NfuA from Buchnera aphidicola subsp. Baizongia pistaciae is an iron-sulfur cluster biogenesis protein. The site addressed here consists mostly of helices and loops, with aromatic and aliphatic side chains lying among positively charged ones.

Target sequence: MVSVSQSAQNYFLNLLKKQKYGTNIRVYVKYPGTPVAKCGVSYCYKDDVTRLDVAFTMNKFIVYVYKPHIPYLRESKIDINVEECNSQLTLIAPYANKCYFIKNNDLKRRVENFLNLNINPQLSAHGGKVDLMNITESGYLSLKFSGGCNGCSMVQKTLKEGIEKQILAKFSEFKGVYDITQHNRGNHSYY

Starting minibinder, 68 residues: MLSLKELKKEYEKRKEDPREFFIWLFDKDPENLYMSIVALAENGIIDKEEYLDYLELYAEYQEKYLNQ

The two are predicted to dock like this:
């Protein structure tokens, strides 16, 4: 989280008193996750606040940060060095240049990431999950559906077929999908 | 990073489903995902509302990726 020293807060407050009503502070990151990432501070006018802004309440004003910038501002510190006639604002953001999304060329891992980032959140709303069990030599994905999405209703069948279609549309490398959930369920249903 | 020409081409193929384009771009060039979205906006290919929609997806992925 961004840490703003008391002296920096006092400095910002004095600047804000000269601005339009409702003006606050924005802390931002330019070129986040790159070696040339830079952090900065600006006025945030009332009309500049967006639905992606997160508000951090200071003593007498608000610091707005775009939600995507928050991981890059982890453990950041804003301070002011008061000297004679000059005050120097410093902003240190040790994680501004951290690249969080890294390309992975391993096909199995790319499919697993797709399931965990894009499919499983949808299934979680139904109490379900899908796991990649295997990629066959013939180019088929073996999937296991678990939780509330493994029943036989037409709604559950349509949901599974939709998910399988999404996977095959995303990964043209594969010929098809095997849903192995029915094999497991059939083996246990008669006990 | 993909060229602006390639980004525009692939965006146009998928613009009816913004999540589809985002998923494609994340898989293709995840390290430049943020800057690719910025490039599309700065060159007028996507408007401000689309830009915010893509950044909302970006934040969603950050949360899920960091919580794996």
């Amino acid at each position: 989280m961004v840490s703003v020293s008391q002296s920096a807060q006092n400095y910002f407050l004095n600047l804000l008193k000269k601005q339009k009503y409702g003006t606050n502070i924005r802390v931002y990151v330019k070129y986040p996750g790159t070696p040339v990432a830079k952090c900065g501070v600006s006025y945030c006018y009332k009309d500049d606040v967006t639905r992606l802004d997160v508000a951090f309440t200071m003593n007498k004003f608000i610091v707005y940060v775009y939600k995507p910038h928050i991981p890059y501002l982890r453990e950041s510190k804003i301070d002011i060095n008061v000297e004679e006639c000059n005050s120097q604002l410093t902003l240190i953001a040790p994680y501004a240049n951290k690249c969080y999304f890294i390309k992975n060329n391993d096909l199995k891992r790319r499919v697993e990431n797709f399931l965990n980032l894009n499919i499983n959140p949808q299934l979680s709303a139904h109490g379900g999950k899908v796991d990649l069990m295997n990629i066959t030599e013939s180019g088929y994905l073996s999937l296991k559906f678990s939780g509330g999405c493994n029943g036989c209703s037409m709604v559950q069948k349509t949901l599974k077929e939709g998910i399988e279609k999404q996977i095959l549309a995303k990964f043209s490398e594969f010929k098809g999908v095997y849903d192995i959930t029915q094999h497991n369920r059939g083996n246990h249903s008669y006990y | 990073m993909l060229s602006l020409k390639e980004l525009k081409k692939e965006y146009e193929k998928r613009k009816e489903d913004p999540r589809e384009f985002f998923i494609w771009l994340f898989d293709k060039d995840p390290e430049n995902l943020y800057m690719s979205i910025v490039a599309l906006a700065e060159n007028g290919i996507i408007d401000k509302e689309e830009y915010l929609d893509y950044l909302e997806l970006y934040a969603e992925y950050q949360e899920k990726y960091l919580n794996q």

Every structure was computed, and every effect on binding was judged from the predicted interface rather than measured. Each trial mutated the template, meaning the best binder so far, and was compared with it.

Trial 1 made the mutation Y61->Q in helix 4, and computed binding went down. The tyrosine had rested against target F101 and L117 and hydrogen-bonded to N118. Glutamine kept only the F101 contact, suggesting that the large ring was needed to span these residues.

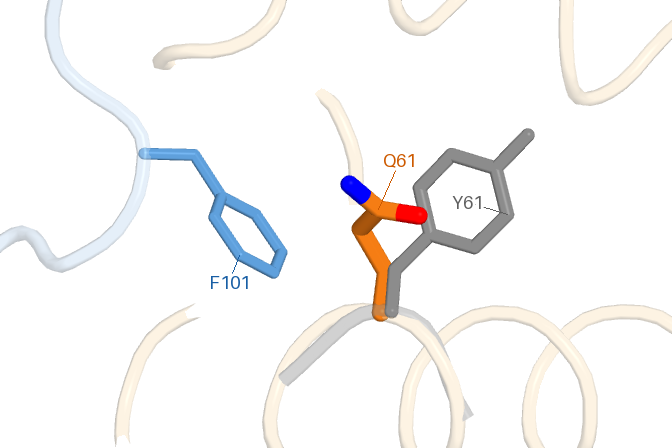
Y61->Q near target F101, with the old binder overlaid on the new pose; close-ups show old side chains in gray, new ones in orange and target residues in blue. These views use one predicted model apiece and draw its polar contacts as dashes; the text follows the consensus of the predictions, so the two can differ.

Trial 2, Q68->E at the binder's C-terminus, came out level in the prediction. Glutamine had only grazed target N113, N116 and L117, whereas glutamate hydrogen-bonded to N116. A bond at a chain end may add little, and the mutation was not kept.

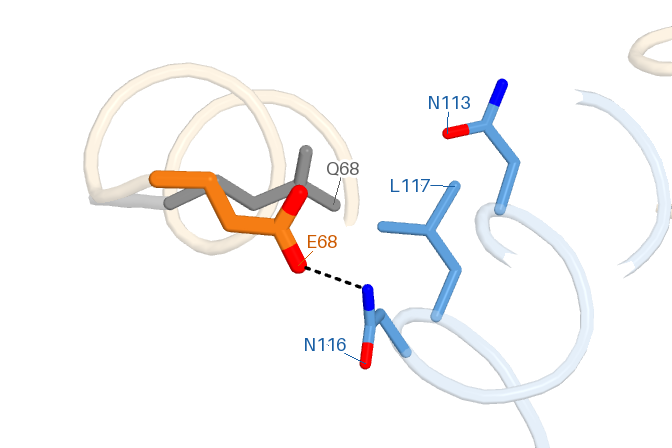
Q68->E beside target N113, N116 and L117.

Trial 3 paired D53->N with L55->Y in helix 4, and the predicted effect was strongly negative. Binder D53 had formed a salt bridge with target R51, while L55 lay at the fringe of target L52 and P68. The variant could not be placed reliably, so the lost charge, the added bulk or both could have been responsible.

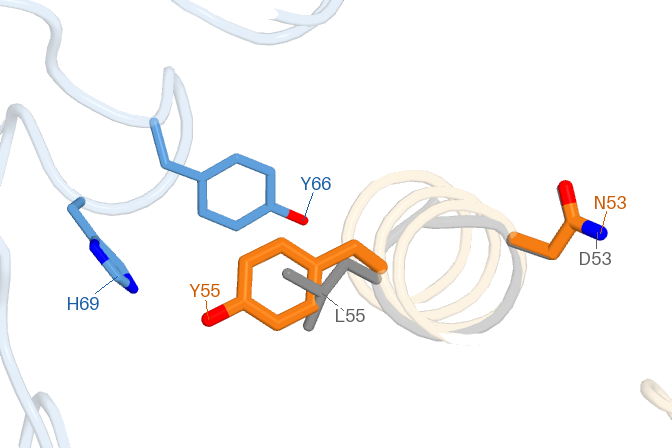
L55->Y and D53->N with target Y66 and H69, the old binder overlaid on the new pose.

In trial 4, Y65->F in helix 4 came out behind in the prediction. Without its hydroxyl, the ring stayed on target F101 but traded L117 for Y100. Elsewhere, the backbone of binder K28 lost its hydrogen bond to target K103, so the cost may have extended beyond the mutated position.

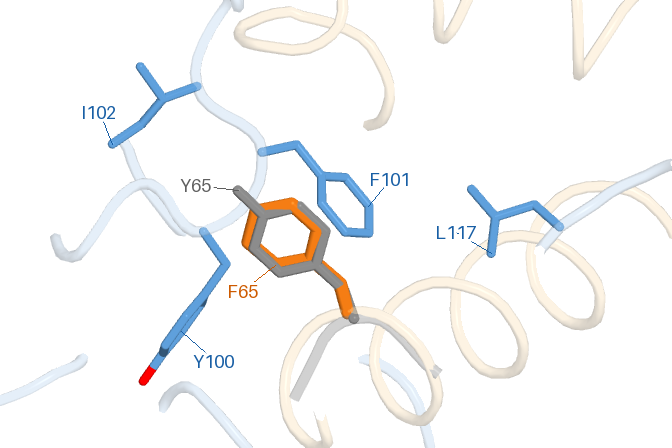
Y65->F among target Y100, F101, I102 and L117.

Trial 5 introduced Q62->S in helix 4, and computed binding went down sharply. Glutamine had hydrogen-bonded to the backbone of target P68 while nestling against P68, P71 and F101. Serine engaged only target Y100, probably because it was too short to fill the same space and reach that backbone.

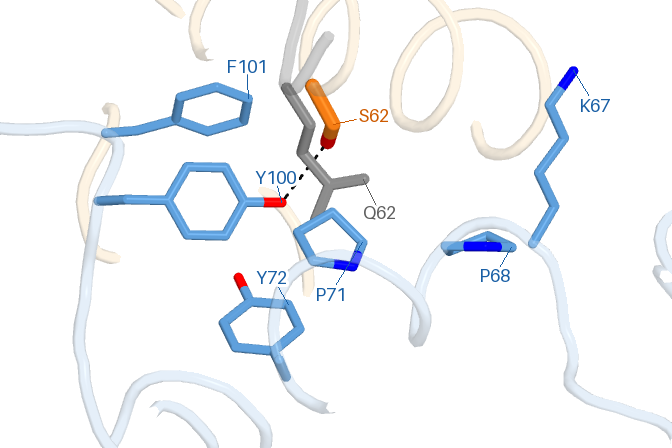
Q62->S with target K67, P68, P71, Y72, Y100 and F101.

Trial 6 placed E31->A in the loop between helices 2 and 3, with a strongly negative predicted effect. Glutamate had lain against target C99 and I102 and hydrogen-bonded to the K103 backbone. With alanine, the binder's placement became uncertain, suggesting that this template relied on those contacts.

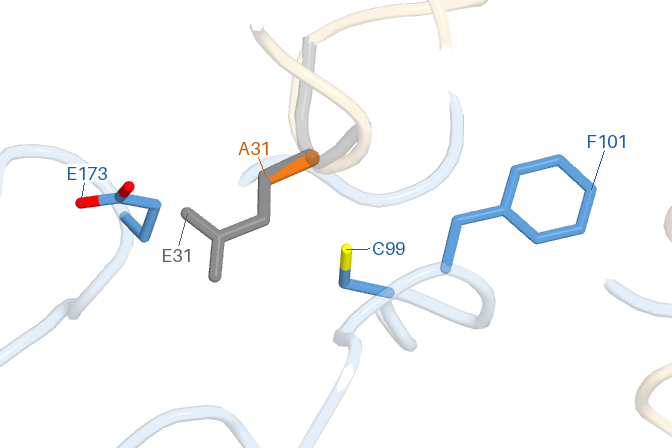
E31->A with target C99, F101 and E173, the old binder overlaid on the new pose.

Trial 7 combined E31->M in that loop with Y58->W in helix 4 and came out far behind in the prediction. Binder Y58 had contacted target P68 and F101 and hydrogen-bonded to Y72. Both mutations altered hydrogen-bonding groups, but no dependable complex emerged, and their effects could not be separated.

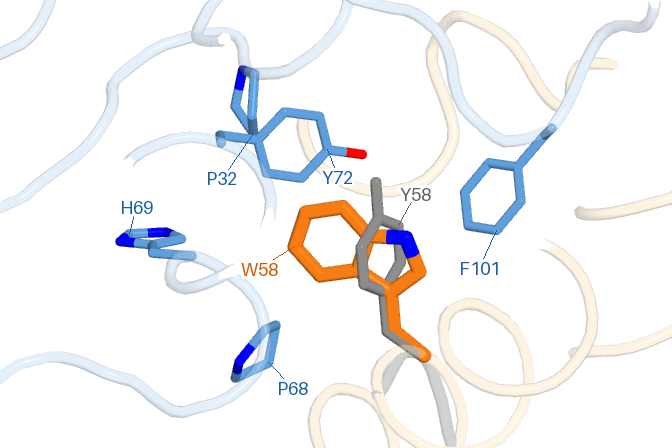
Y58->W with target P32, P68, H69, Y72 and F101, the old binder overlaid on the new pose.

With W24->Y in helix 2 and L52->E in helix 4, trial 8 sent computed binding steeply down. The tryptophan had merely brushed target K170, while the leucine had leaned on target R51 and L52. Putting a charge into a hydrophobic contact may have been costly, but the new pose was uncertain and neither mutation was tested alone.

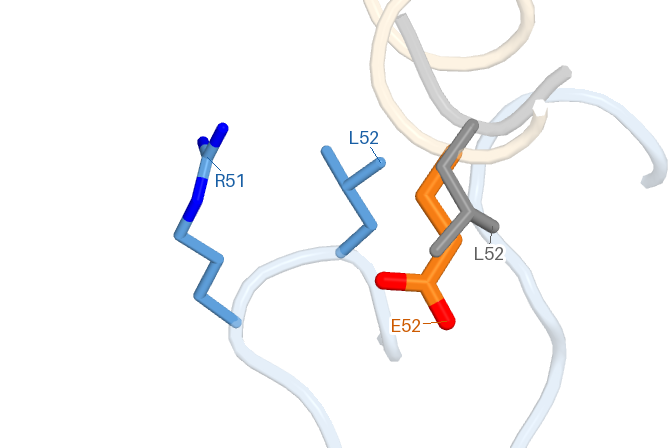
Binder L52->E beside target R51 and L52.

In trial 9, A59->V in helix 4 came out ahead in the prediction. Valine touched target K67 and P68, as alanine had, and binder L55 settled against P68 too. The extra methyl groups plausibly filled spare room, improving a contact without changing its partners. This variant became the template.

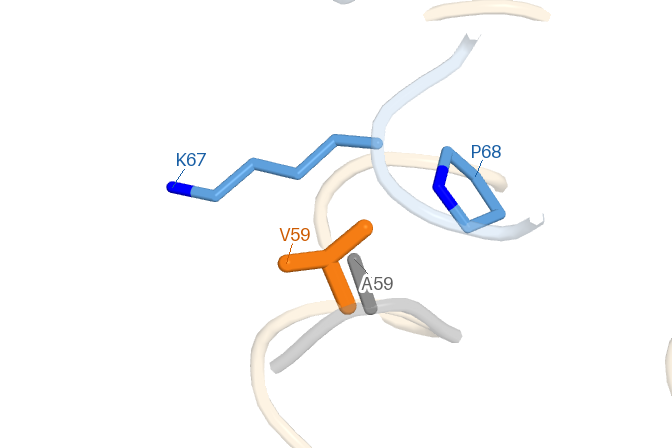
A59->V beside target K67 and P68.

Trial 10 joined L33->M in helix 3 to L55->V in helix 4, and the predicted effect was large and negative. Binder position 33 lost its steady contact with target F101, while valine at 55 still reached target L52 and P68. The loss at F101 is a plausible cause, though the paired change left this unproven.

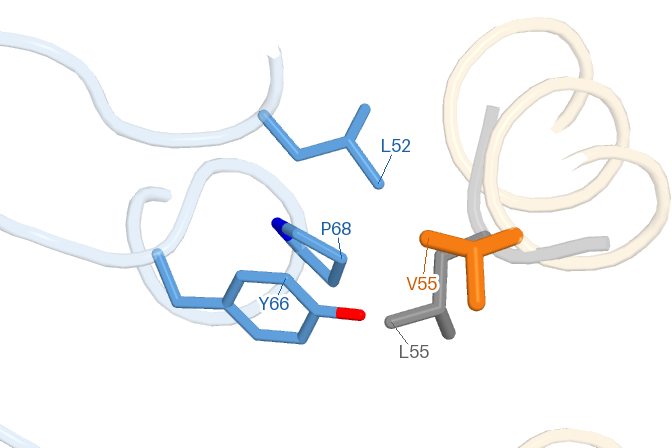
L55->V with target L52, Y66 and P68.

Trial 11 made E63->Q in helix 4, and computed binding went down slightly. In the current template, glutamate formed a salt bridge with target K67. Glutamine, similar in size but neutral, held no lasting contact, which suggested a modest contribution from the charge.

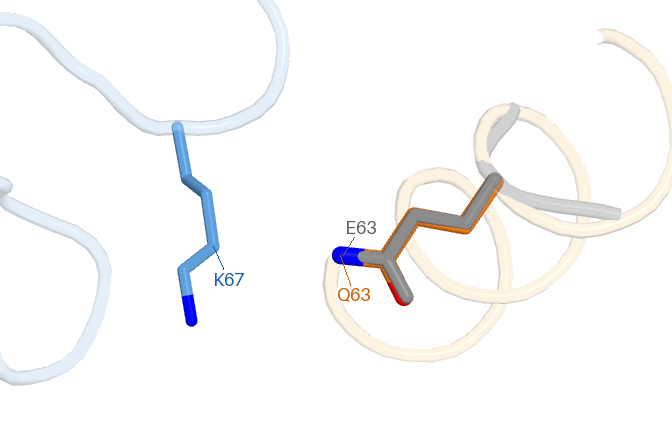
E63->Q beside target K67.

For trial 12, P30->A in the loop after helix 2, the predicted effect was about neutral. Alanine preserved proline's contacts with target F101 and K103. Nearby, binder D27 gained bonds to target K103 as binder K28 and E31 lost theirs, perhaps an even exchange. The template kept proline.

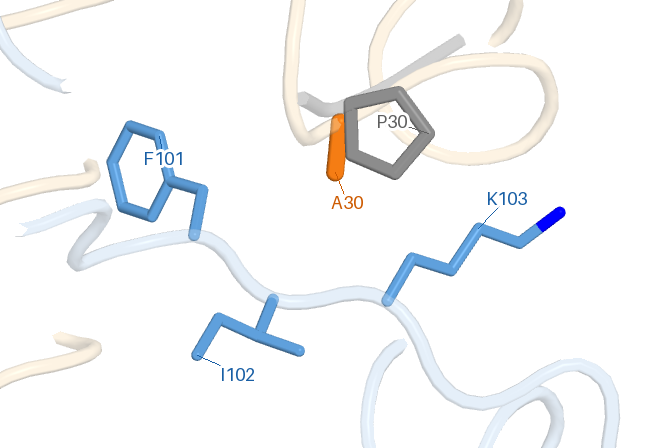
P30->A with target F101, I102 and K103.

Trial 13, Y65->I in helix 4, came out slightly ahead in the prediction. In this template the tyrosine lay on target Y100 and F101, whereas isoleucine bridged F101 and L117. Phenylalanine had shifted the opposite way in trial 4, so contact with L117 may be preferable here. The isoleucine was carried forward alongside V59.

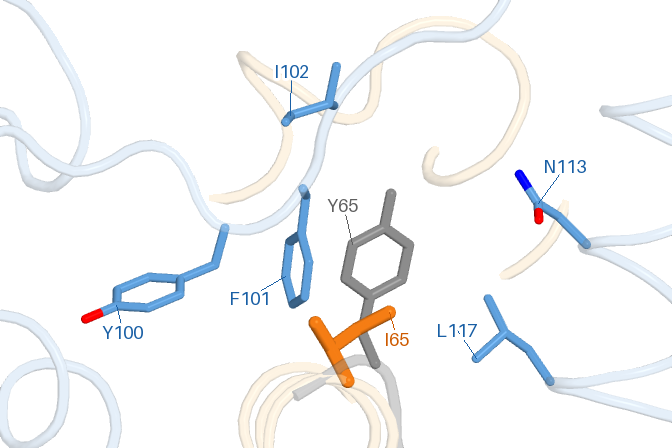
Y65->I among target Y100, F101, I102, N113 and L117.

Trial 14 applied E31->A in the loop with L55->M in helix 4, and computed binding went up. Alanine gave up contacts with target C99, I102 and K103 but retained a backbone-to-backbone hydrogen bond with F101. That bond was absent from the template of trial 6 and may have made glutamate dispensable. Methionine left target L52 while staying on Y66 and P68, and binder Y51 gained packing and a hydrogen bond with target Y66. Neither mutation could be credited alone, and both entered the template.

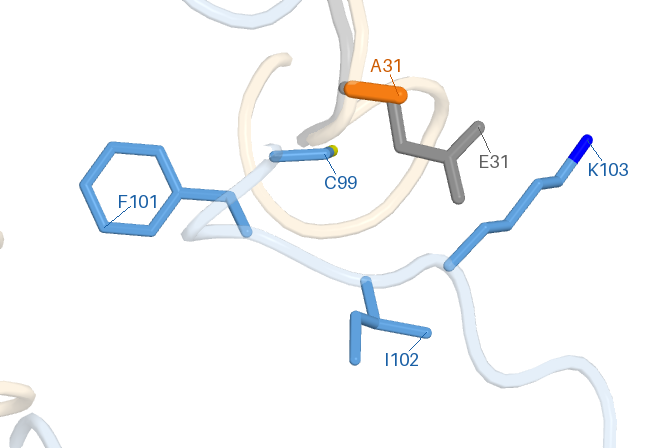
E31->A with target C99, F101, I102 and K103.

Trial 15 tested K64->I in helix 4 and left computed binding essentially unchanged. Lysine had touched target L117 and P121 and hydrogen-bonded to the L117 backbone, while isoleucine kept only the L117 packing. A new hydrogen bond from binder Q68 to target N113 may have offset the losses. The template retained lysine.

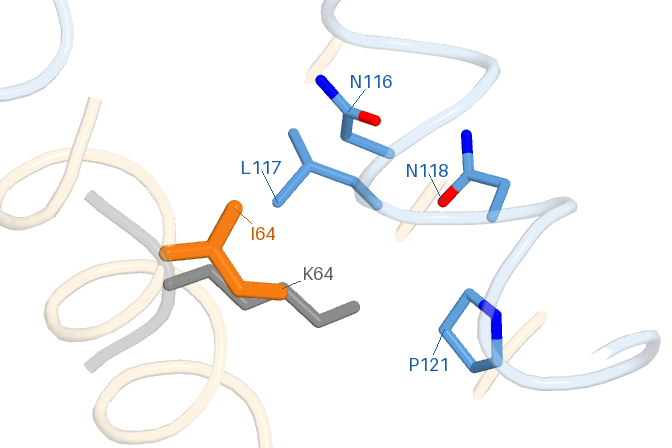
K64->I near target N116, L117, N118 and P121.

The best design was the variant from trial 14, which carried E31->A, L55->M, A59->V and Y65->I. It came out far ahead of the start in the prediction, with a confidently modelled interface.

Its sequence: MLSLKELKKEYEKRKEDPREFFIWLFDKDPANLYMSIVALAENGIIDKEEYLDYMELYVEYQEKILNQ

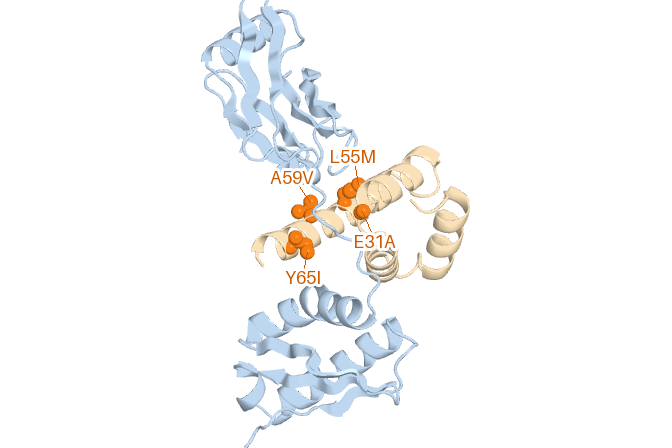
The whole final complex, with the target in pale blue, the binder in pale orange and side chains that differ from the start as orange spheres.

Overall, the predictions favored a binder that surrounded target F101 and covered P68 and L117. Binder F26, L33, Y58, Y61, Q62 and I65 all met F101. Position 61 did better with tyrosine and 62 with glutamine, each long enough to combine packing with a hydrogen bond. Branched hydrophobic side chains suited position 59 and, more modestly, 65. Methionine at 55 with alanine at 31 was favored as a pair, on a template already carrying V59 and I65.

Around this core, acidic binder residues met the target's positive charges: D27 paired with target R110 and K170, and binder E49, D53 and E56 with target R51. The predictions argued against shortening the side chains at 61 or 62, phenylalanine at 65, alanine at 31 in the otherwise unchanged start and, mildly, neutralizing E63. Mutations at binder 24, 33, 52, 53 and 58 also warrant caution, although each fell behind only as part of a pair.